A glutamate flanked by lysines and leucines on a helix marks this site on large ribosomal subunit protein bL12 from Parabacteroides distasonis. The binder is an antibody Fv. All structures and binding effects described here, however plausible, are computed rather than measured.

Target: MADLKAFAEQLVNLTVKEVSELATILKEEYGIEPAAAAVAVAGPAAGGAAAAAEEKTSFDVVLKAAGANKLAIVKLVKELTGLGLKEAKDMVDSAPSAIKEGIAKADAEAMKKQLEEAGAEVELK

Starting design: VH: QVQLVQSGAEVKKPGASVKVSCKAFGYSPTSRDMHWVRQAPGQGLEWVGNINTLFGTTNYAQKFQGRVTMTRDTSISTAYMELSRLRSDDTAVYYCARELLDEPSEWIWGQGTMVTVSS VL: DIQMTQSPSSVSASVGDRVTIACRASESIELGLNWYQQRPGKAPQLLIYAASNLASGVPSRFSGSGSGTDFTLTINSLQPEDFATYYCQQEFSSRWTFGGGTKLEIK

Backbone model:
């Protein structure tokens, strides 16, 4: 019977390179492959993050800067807020500005990701 | 590449409803709202409405308010347009369309779904 | 809603000609105007966005101009593939509207 606790401690102390090499060995030697990258990434760190002493439940999405493609950001803000083009343009022109207020964490993170993928600088408050 | 594939042609009687689907393939993370546009035979383009795929919020042309419902199922990358209480002047090709935020800007259109309303 | 008026409703022209199509909005839409090309039996394709920007893959013989309420699509040196119907469309409002279309026919 293997000492699972000692093995777990060795496993969590591996470097990123060592983890990558181990994953390759598991795949090649034993046919074992993580179901998704999220499982490998979300393992011990994701579980720990959920235990925070205070969890904020409501977020503001603040557009800090539109970046190089301002027109794309204006159109995306228009879609995310449901506003007209003029109102969205004014909101982007007045950055830093809150484009959404008091929304759930998952929604705020999805919005932030979409805006950042289009080149904007975004902060959740 | 990004592609929108719509459900097949429908033949309906007046008073019925139709639900057209639009499935996205080759998804880009910066893809936008889904819009629905129709074109009656020999006529121009007419906007029906749109749906925000993140929040599910909708805008409908005033003409269709109360008769159209737009929904989406993000798990299968599919948007839907349902038009109820059909009448003969709803006979048209119905298109879904989405703007890509890549540079330069590009609109991707579905192939169109012919809906025929006849008694 | 914002009304979009296109003129002319049809144009007859020859390969090599220069054609202009006008679009007028019932109120200012700033630069919130797109132009689309539609060939028979096909979905519309974007030509011009934000009044004057060429969409992906659009030849430079197409150009757009205008702001506010008055807009123009110009096609320099018509090619055989340019015979189609053209629509202006505003996205300034959350509710889109299209112009009535301009059919470009071979003379």
């Amino acid at each position: 019977m293997a000492d699972l606790k000692a093995f777990a401690e060795q496993l969590v102390n591996l470097t990123v390179k060592e983890v990558s090499e181990l994953a390759t060995i598991l795949k090649e030697e034993y046919g074992i492959e993580p179901a998704a990258a999220a499982v490998a990434v979300a393992g011990p760190a994701a579980g720990g993050a959920a235990a925070a002493a205070e969890e904020k439940t409501s977020f503001d999405v603040v557009l800090k800067a539109a970046g190089a493609n301002k027109l794309a950001i204006v159109k995306l803000v228009k879609e995310l807020t449901g506003l007209g083009l003029k109102e969205a343009k004014d909101m982007v022109d007045s950055a830093p500005s809150a484009i959404k207020e008091g929304i759930a964490k998952a929604d705020a993170e999805a919005m932030k990701k979409q805006l950042e993928e289009a080149g904007a600088e975004v902060e959740l408050k | 590449q990004v592609q929108l594939v719509q459900s097949g042609a429908e033949v309906k009687k007046p008073g019925a409803s139709v639900k057209v689907s639009c499935k996205a393939f080759g998804y880009s993370p910066t893809s936008r709202d889904m819009h629905w546009v129709r074109q009656a035979p020999g006529q121009g383009l007419e906007w029906v409405g749109n749906i925000n795929t993140l929040f599910g919020t909708t805008n409908y042309a005033q003409k269709f308010q109360g008769r159209v419902t737009m929904t989406r199922d993000t798990s299968i990358s599919t948007a839907y347009m349902e038009l109820s209480r059909l009448r003969s002047d709803d006979t048209a090709v119905y298109y879904c369309a989405r703007e890509l935020l890549d540079e330069p800007s590009e609109w991707i259109w579905g192939q169109g779904t012919m809906v025929t309303v006849s008694s | 809603d914002i009304q979009m008026t296109q003129s002319p409703s049809s144009v007859s022209a020859s390969v090599g000609d220069r054609v202009t199509i006008a679009c007028r909005a019932s109120e200012s839409i700033e630069l919130g105007l797109n132009w689309y090309q539609q060939r028979p039996g096909k979905a519309p394709q974007l030509l011009i966005y934000a009044a004057s920007n060429l969409a992906s893959g659009v030849p430079s013989r197409f150009s757009g101009s205008g702001s506010g309420t008055d807009f123009t699509l110009t096609i320099n040196s018509l090619q055989p593939e340019d015979f189609a119907t053209y629509y202006c469309q505003q996205e300034f409002s959350s509710r889109w509207t299209f112009g009535g279309g301009t059919k470009l026919e071979i003379k």

Numbering is sequential along each chain. Binder residues carry VH or VL, and unprefixed residues are the target's. Each design is compared with the reference, the best design so far.

## Design 1

Change: VH Pro104→Gly with VL Leu31→Asp/Ser94→Thr/Trp96→Tyr. Predicted hold on the target: far tighter. VL Asp31 forms a salt bridge with Lys89, where leucine had no steady partner, while the other new residues only graze the target. The pose shifts, rearranging the bonds to Glu79, and VH Ser105 gains a hydrogen bond to Lys75. No single edit can be credited, and all four carry forward.

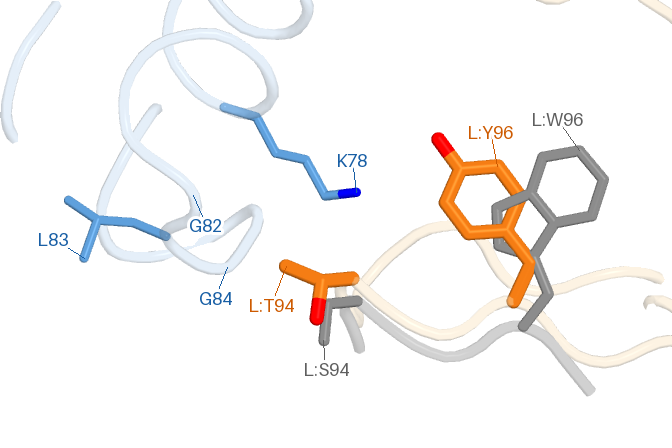
VL Ser94→Thr/Trp96→Tyr near Lys78 and Leu83, with old side chains gray, new ones orange and target residues blue. Here and below, any dashes link polar atoms that lie close in one sampled model; the description keeps to bonds found in a majority of the models.

## Design 2

The VH Asp102→Tyr variant and the reference are predicted to bind about equally. This CDR-H3 position gains a backbone hydrogen bond to Asn69, perhaps offset by the loss of VH Ser105's bond to Lys75. The reference stands.

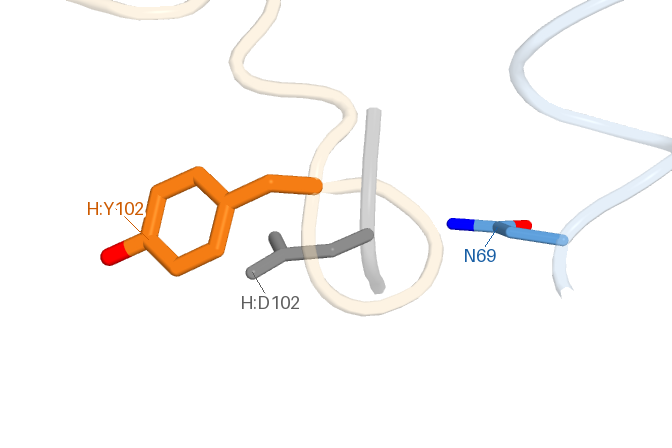
VH Asp102→Tyr beside Asn69.

## Design 3

For VL Glu91→Asp, predicted binding strength shrinks sharply. The CDR-L3 glutamate makes a salt bridge with Lys75 and a backbone hydrogen bond to Lys78, whereas the variant cannot be placed reliably. Aspartate keeps the charge but is one carbon shorter, which suggests that reach matters. Glutamate stays.

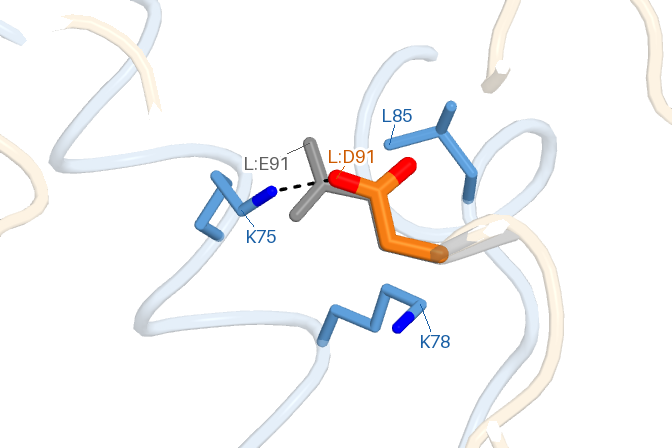
VL Glu91→Asp with Lys75, Lys78 and Leu85.

## Design 4

Change: VL Ser93→Asp. Modelled hold: looser. Both residues make a backbone hydrogen bond from CDR-L3 to Lys78, and the variant adds contacts elsewhere, so the contacts do not explain the decline. The edit is dropped.

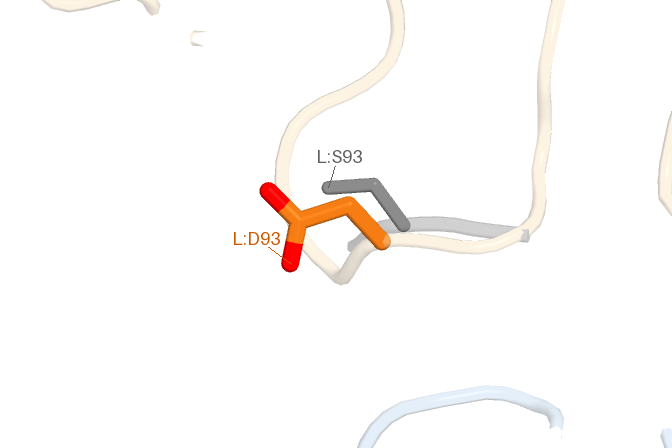
Close-up of VL Ser93→Asp.

## Design 5

Against the reference, VL Glu30→Asp is expected to bind about the same. The shorter CDR-L1 side chain gives up packing against Lys86 and a salt bridge with Lys89. New contacts elsewhere, including VH Phe55 against Ala110, may compensate. The reference is unchanged.

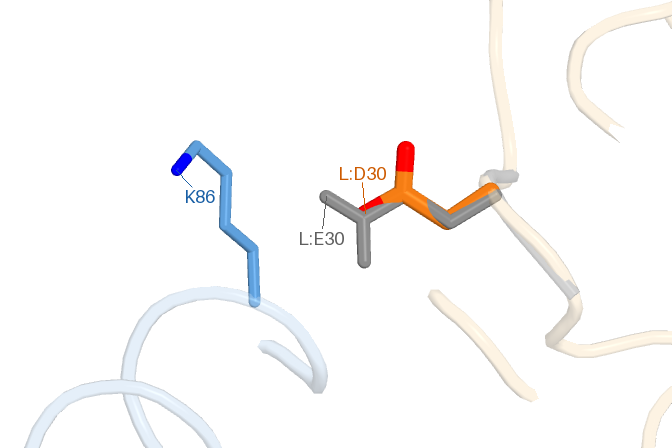
VL Glu30→Asp beside Lys86.

## Design 6

For VH Arg32→Val/Asp33→Arg/Leu54→Asp/Phe55→Tyr, computed binding strength falls steeply. In the reference, the CDR-H1 pair engages Glu79 and the CDR-H2 pair rests on Asp107, Ala110 and Met111. No dependable pose emerges for the variant. An acid near Asp107 could be unfavorable, but the edits cannot be separated, and none is kept.

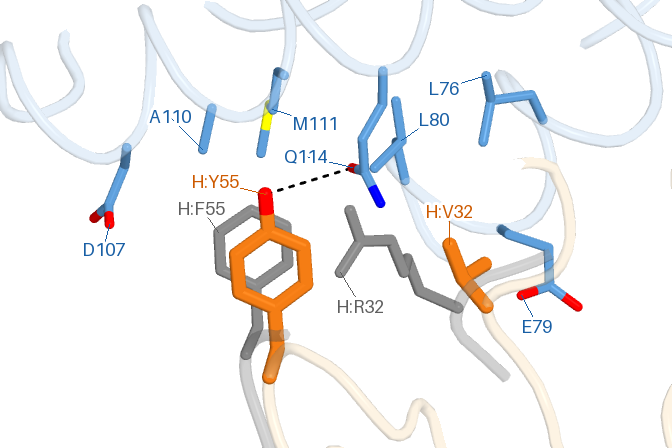
VH Arg32→Val/Phe55→Tyr with Glu79, Asp107 and Met111.

## Design 7

Change: VL Phe92→Ser. Predicted hold: slightly tighter. Serine loses the ring's packing against Leu85 and Lys86 but keeps the backbone-to-backbone hydrogen bond with Leu85, and VL Thr94 settles against Gly82. This part of CDR-L3 appears to rely on its main chain more than on bulk. The variant becomes the reference.

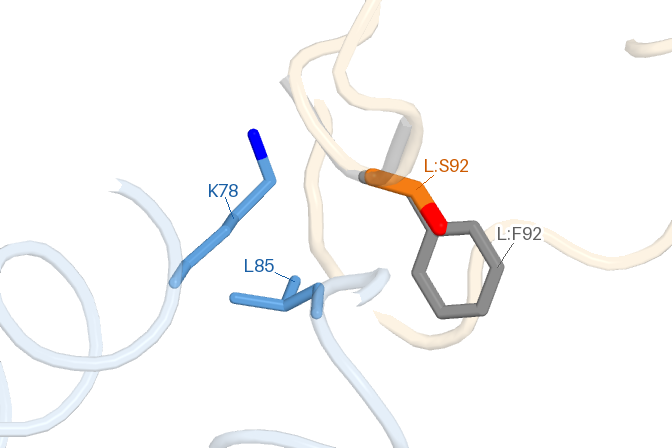
VL Phe92→Ser with Lys78 and Leu85.

## Design 8

VH Arg32→Tyr/Phe55→Arg/Leu101→Phe with VL Asp31→Phe roughly matches the reference in predicted binding. In a shifted pose, VL Phe31 lies against Leu71, Val74, Leu85 and Lys89, where aspartate only skims Leu85 in the current reference. VH Phe101 trades a backbone bond to Asn69 for packing against Glu79. VH Tyr32 loses the backbone bond to Glu79, and VH Arg55 leaves Asp107 and Met111 for the backbone of Glu79 and Leu80. Gains and losses may cancel, and nothing carries forward.

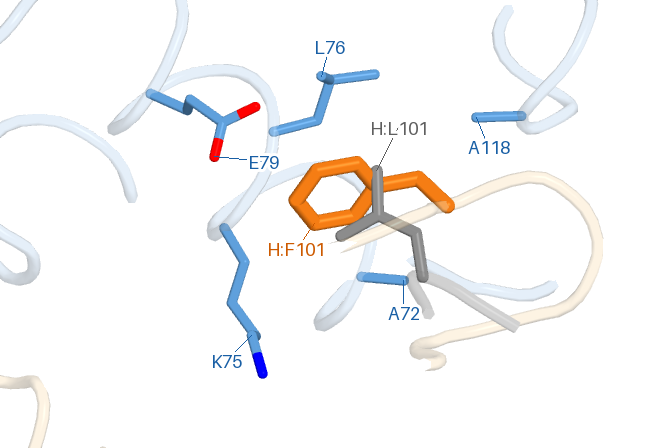
VH Leu101→Phe with Lys75, Leu76 and Glu79.

## Design 9

For VH Arg32→Leu, predicted binding strength persists. Leucine keeps the backbone hydrogen bond to Glu79 and adds packing against Leu76, Leu80 and Gln114, while VH Leu101 moves from Leu76 to Ala72. The positive charge seems dispensable here, though the reference retains it.

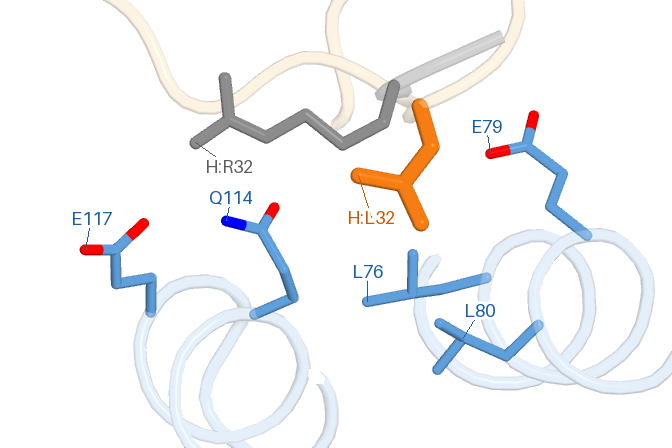
VH Arg32→Leu among Leu76, Glu79, Leu80 and Gln114.

## Design 10

Change: VH Asp33→Tyr. Computed hold: looser. Tyrosine removes a like-charge pairing with Glu79, still packs there and bonds to its backbone. However, VH Ser31 and VH Arg32 lose hydrogen bonds to Glu79, as does VL Ser93 to Lys78. The larger residue may disturb this network more than a new VH Arg32 salt bridge repays. Aspartate stays.

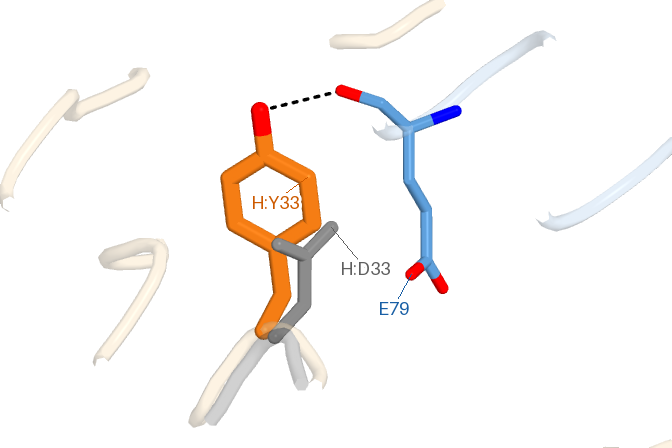
VH Asp33→Tyr beside Glu79.

## Design 11

Against the reference, VH Ser31→His/Asp33→Arg with VL Glu91→Tyr/Thr94→Trp is predicted to bind far more weakly. The original residues engage Glu79, Lys75, Lys78 and Gly82, and their larger replacements yield no trustworthy pose. Losing VL Glu91 may contribute, as design 3 suggests. All four edits are dropped.

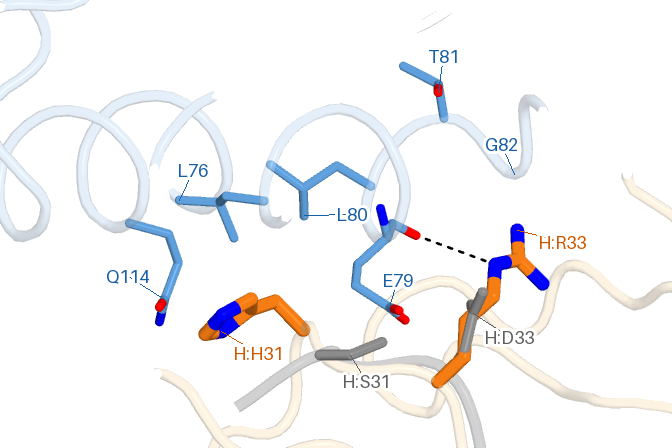
VH Ser31→His/Asp33→Arg near Glu79 and Leu80.

## Design 12

For VH Ser31→Gly, predicted binding strength grows. Glycine gives up serine's hydrogen bond to Glu79, but VH Arg32 exchanges its backbone bond for a salt bridge with that residue, and VH Asn52 bonds to its backbone. A smaller, more flexible residue may let CDR-H1 fit better around the glutamate. This becomes the reference.

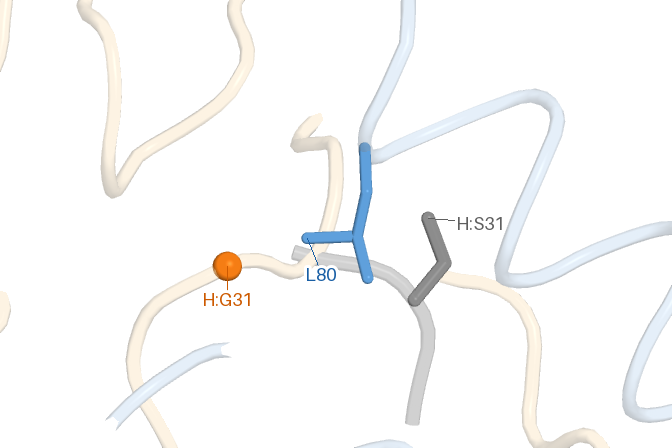
VH Ser31→Gly beside Leu80.

## Design 13

Change: VL Thr94→Tyr. Expected hold: far looser. Threonine sits against Leu83, whereas tyrosine only brushes the Gly82–Gly84 loop. Across the interface, CDR-H2 loses packing against Leu80, Asp107 and Ala110, suggesting that the ring cannot fit without unseating the binder. Threonine stays.

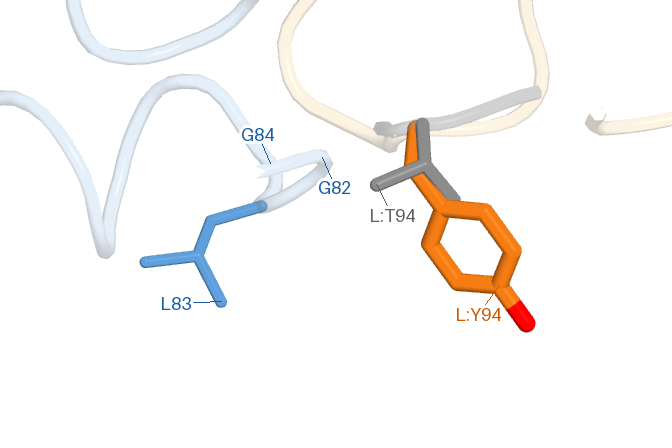
VL Thr94→Tyr with Gly82, Leu83 and Gly84.

## Design 14

The VH Phe55→Leu variant and the reference bind about equally in the prediction. Leucine keeps Leu80 and Met111 but no longer reaches Lys100, Ile103 or Asp107. The two retained hydrophobic contacts may be the important ones. The edit is not adopted.

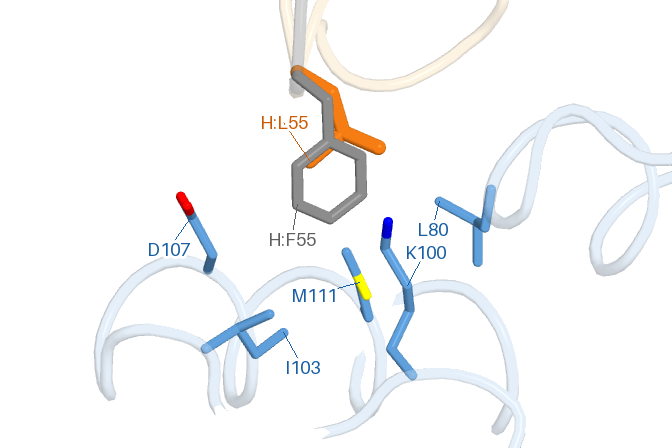
VH Phe55→Leu with Leu80, Ile103 and Met111.

## Design 15

For VH Thr30→Ser, modelled binding strength probably shrinks. The backbone hydrogen bond to Gln114 disappears, as does VH Glu99's packing against Lys75. Threonine's branched side chain may help position CDR-H1, and it is retained.

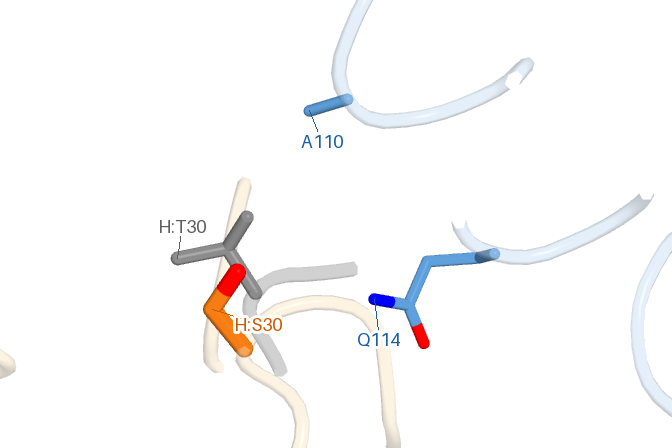
VH Thr30→Ser near Ala110 and Gln114.

## Design 16

Change: VL Glu30→Trp. Predicted hold: slightly looser. Tryptophan lies against Lys86 as glutamate does, but VL Asp31 loses its salt bridge with Lys89 and VL Glu91 its backbone bond to Lys78. The cost may therefore be indirect. The reference stands.

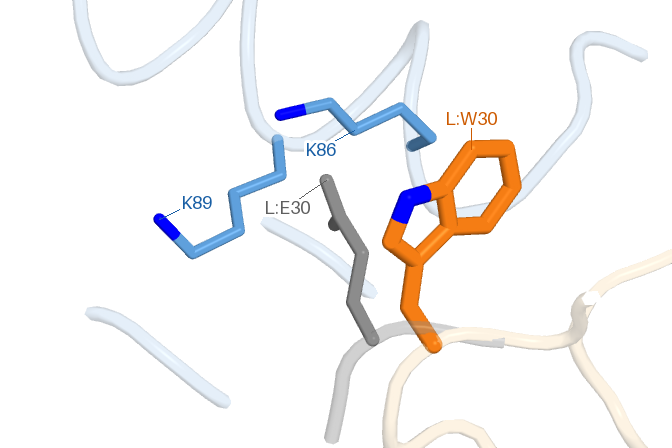
VL Glu30→Trp with Lys86 and Lys89.

## Design 17

Compared with the reference, VH Gly31→Ser with VL Ser92→Leu/Thr94→Ser/Tyr96→Trp is expected to bind far more weakly. The pose shifts, and VL Leu92 touches Leu85 without the backbone pairing. VL Ser94 loses Leu83, and VL Trp96 lacks tyrosine's hydrogen bond to Lys78. VH Ser31 bonds to Gln114 in place of VH Thr30. Weaker CDR-L3 anchoring is a plausible cause, though no edit is isolated. None is kept.

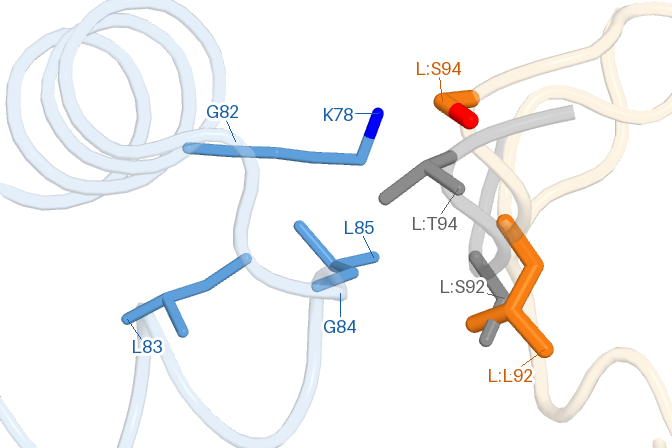
VL Ser92→Leu/Thr94→Ser with Lys78, Leu83 and Leu85.

## Design 18

For VH Tyr27→Arg/Asn52→His/Glu99→Trp/Ser105→Phe, predicted binding strength drops greatly. The first two edits remove hydrogen bonds to Glu117 and the Glu79 backbone. The new CDR-H3 rings pack around Lys75, and VH Trp99 bonds to Glu79, but Lys75 loses a salt bridge and a hydrogen bond. Covering a charge while removing its partners is probably costly, though the individual effects are unresolved. The edits are dropped.

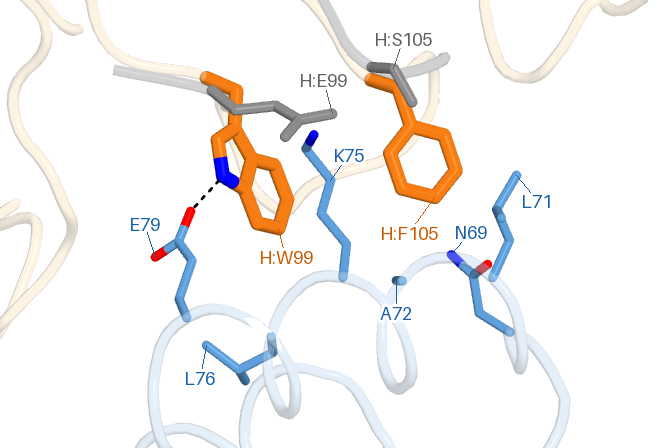
VH Glu99→Trp/Ser105→Phe with Leu71, Lys75 and Glu79.

## The resulting design

Design 12 is the best overall and is predicted to bind far more tightly than the start. It carries VH Ser31→Gly/Pro104→Gly and VL Leu31→Asp/Phe92→Ser/Ser94→Thr/Trp96→Tyr.

Final sequence: VH: QVQLVQSGAEVKKPGASVKVSCKAFGYSPTGRDMHWVRQAPGQGLEWVGNINTLFGTTNYAQKFQGRVTMTRDTSISTAYMELSRLRSDDTAVYYCARELLDEGSEWIWGQGTMVTVSS VL: DIQMTQSPSSVSASVGDRVTIACRASESIEDGLNWYQQRPGKAPQLLIYAASNLASGVPSRFSGSGSGTDFTLTINSLQPEDFATYYCQQESSTRYTFGGGTKLEIK

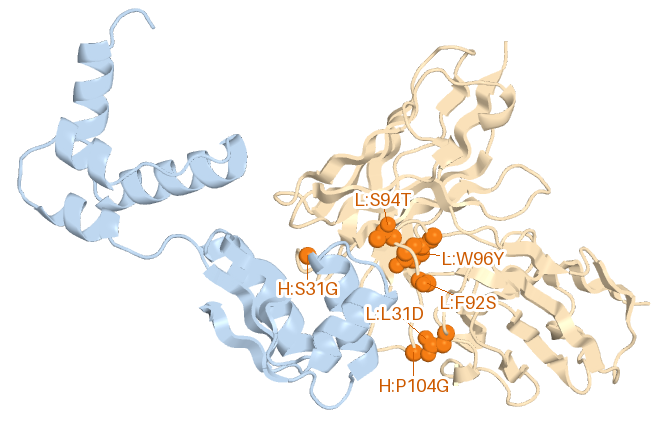
The final complex, with the target pale blue, the binder pale orange and side chains that differ from the start as orange spheres.

## What the predictions favor

The predictions favor acidic and polar partners for the target's lysines. Lys75 pairs with VL Glu91, where glutamate's length appears important, and with VH Glu99 and VH Ser105. Lys78 takes hydrogen bonds from CDR-L3, including VL Tyr96, and Lys89 pairs with VL Asp31.

Compact residues are favored where the loops meet Glu79 and the stretch from Gly82 to Leu85: VH Gly31, VH Asp33, VL Ser92 and VL Thr94. Threonine is probably preferable at VH 30, facing Gln114. Hydrophobic side chains at VH 54, 55 and 101 cover the patches at Ala110, Leu80 and Met111, and Ala72 and Leu76, respectively. Leucine serves about as well as the original residue at VH 32 or VH 55.

The predictions disfavor shortening VL Glu91, aspartate at VL 93, and large rings at VL 94, VH 33 and, more mildly, VL 30. They also caution against adding packing at the expense of the polar network around Lys75, Lys78 and Glu79.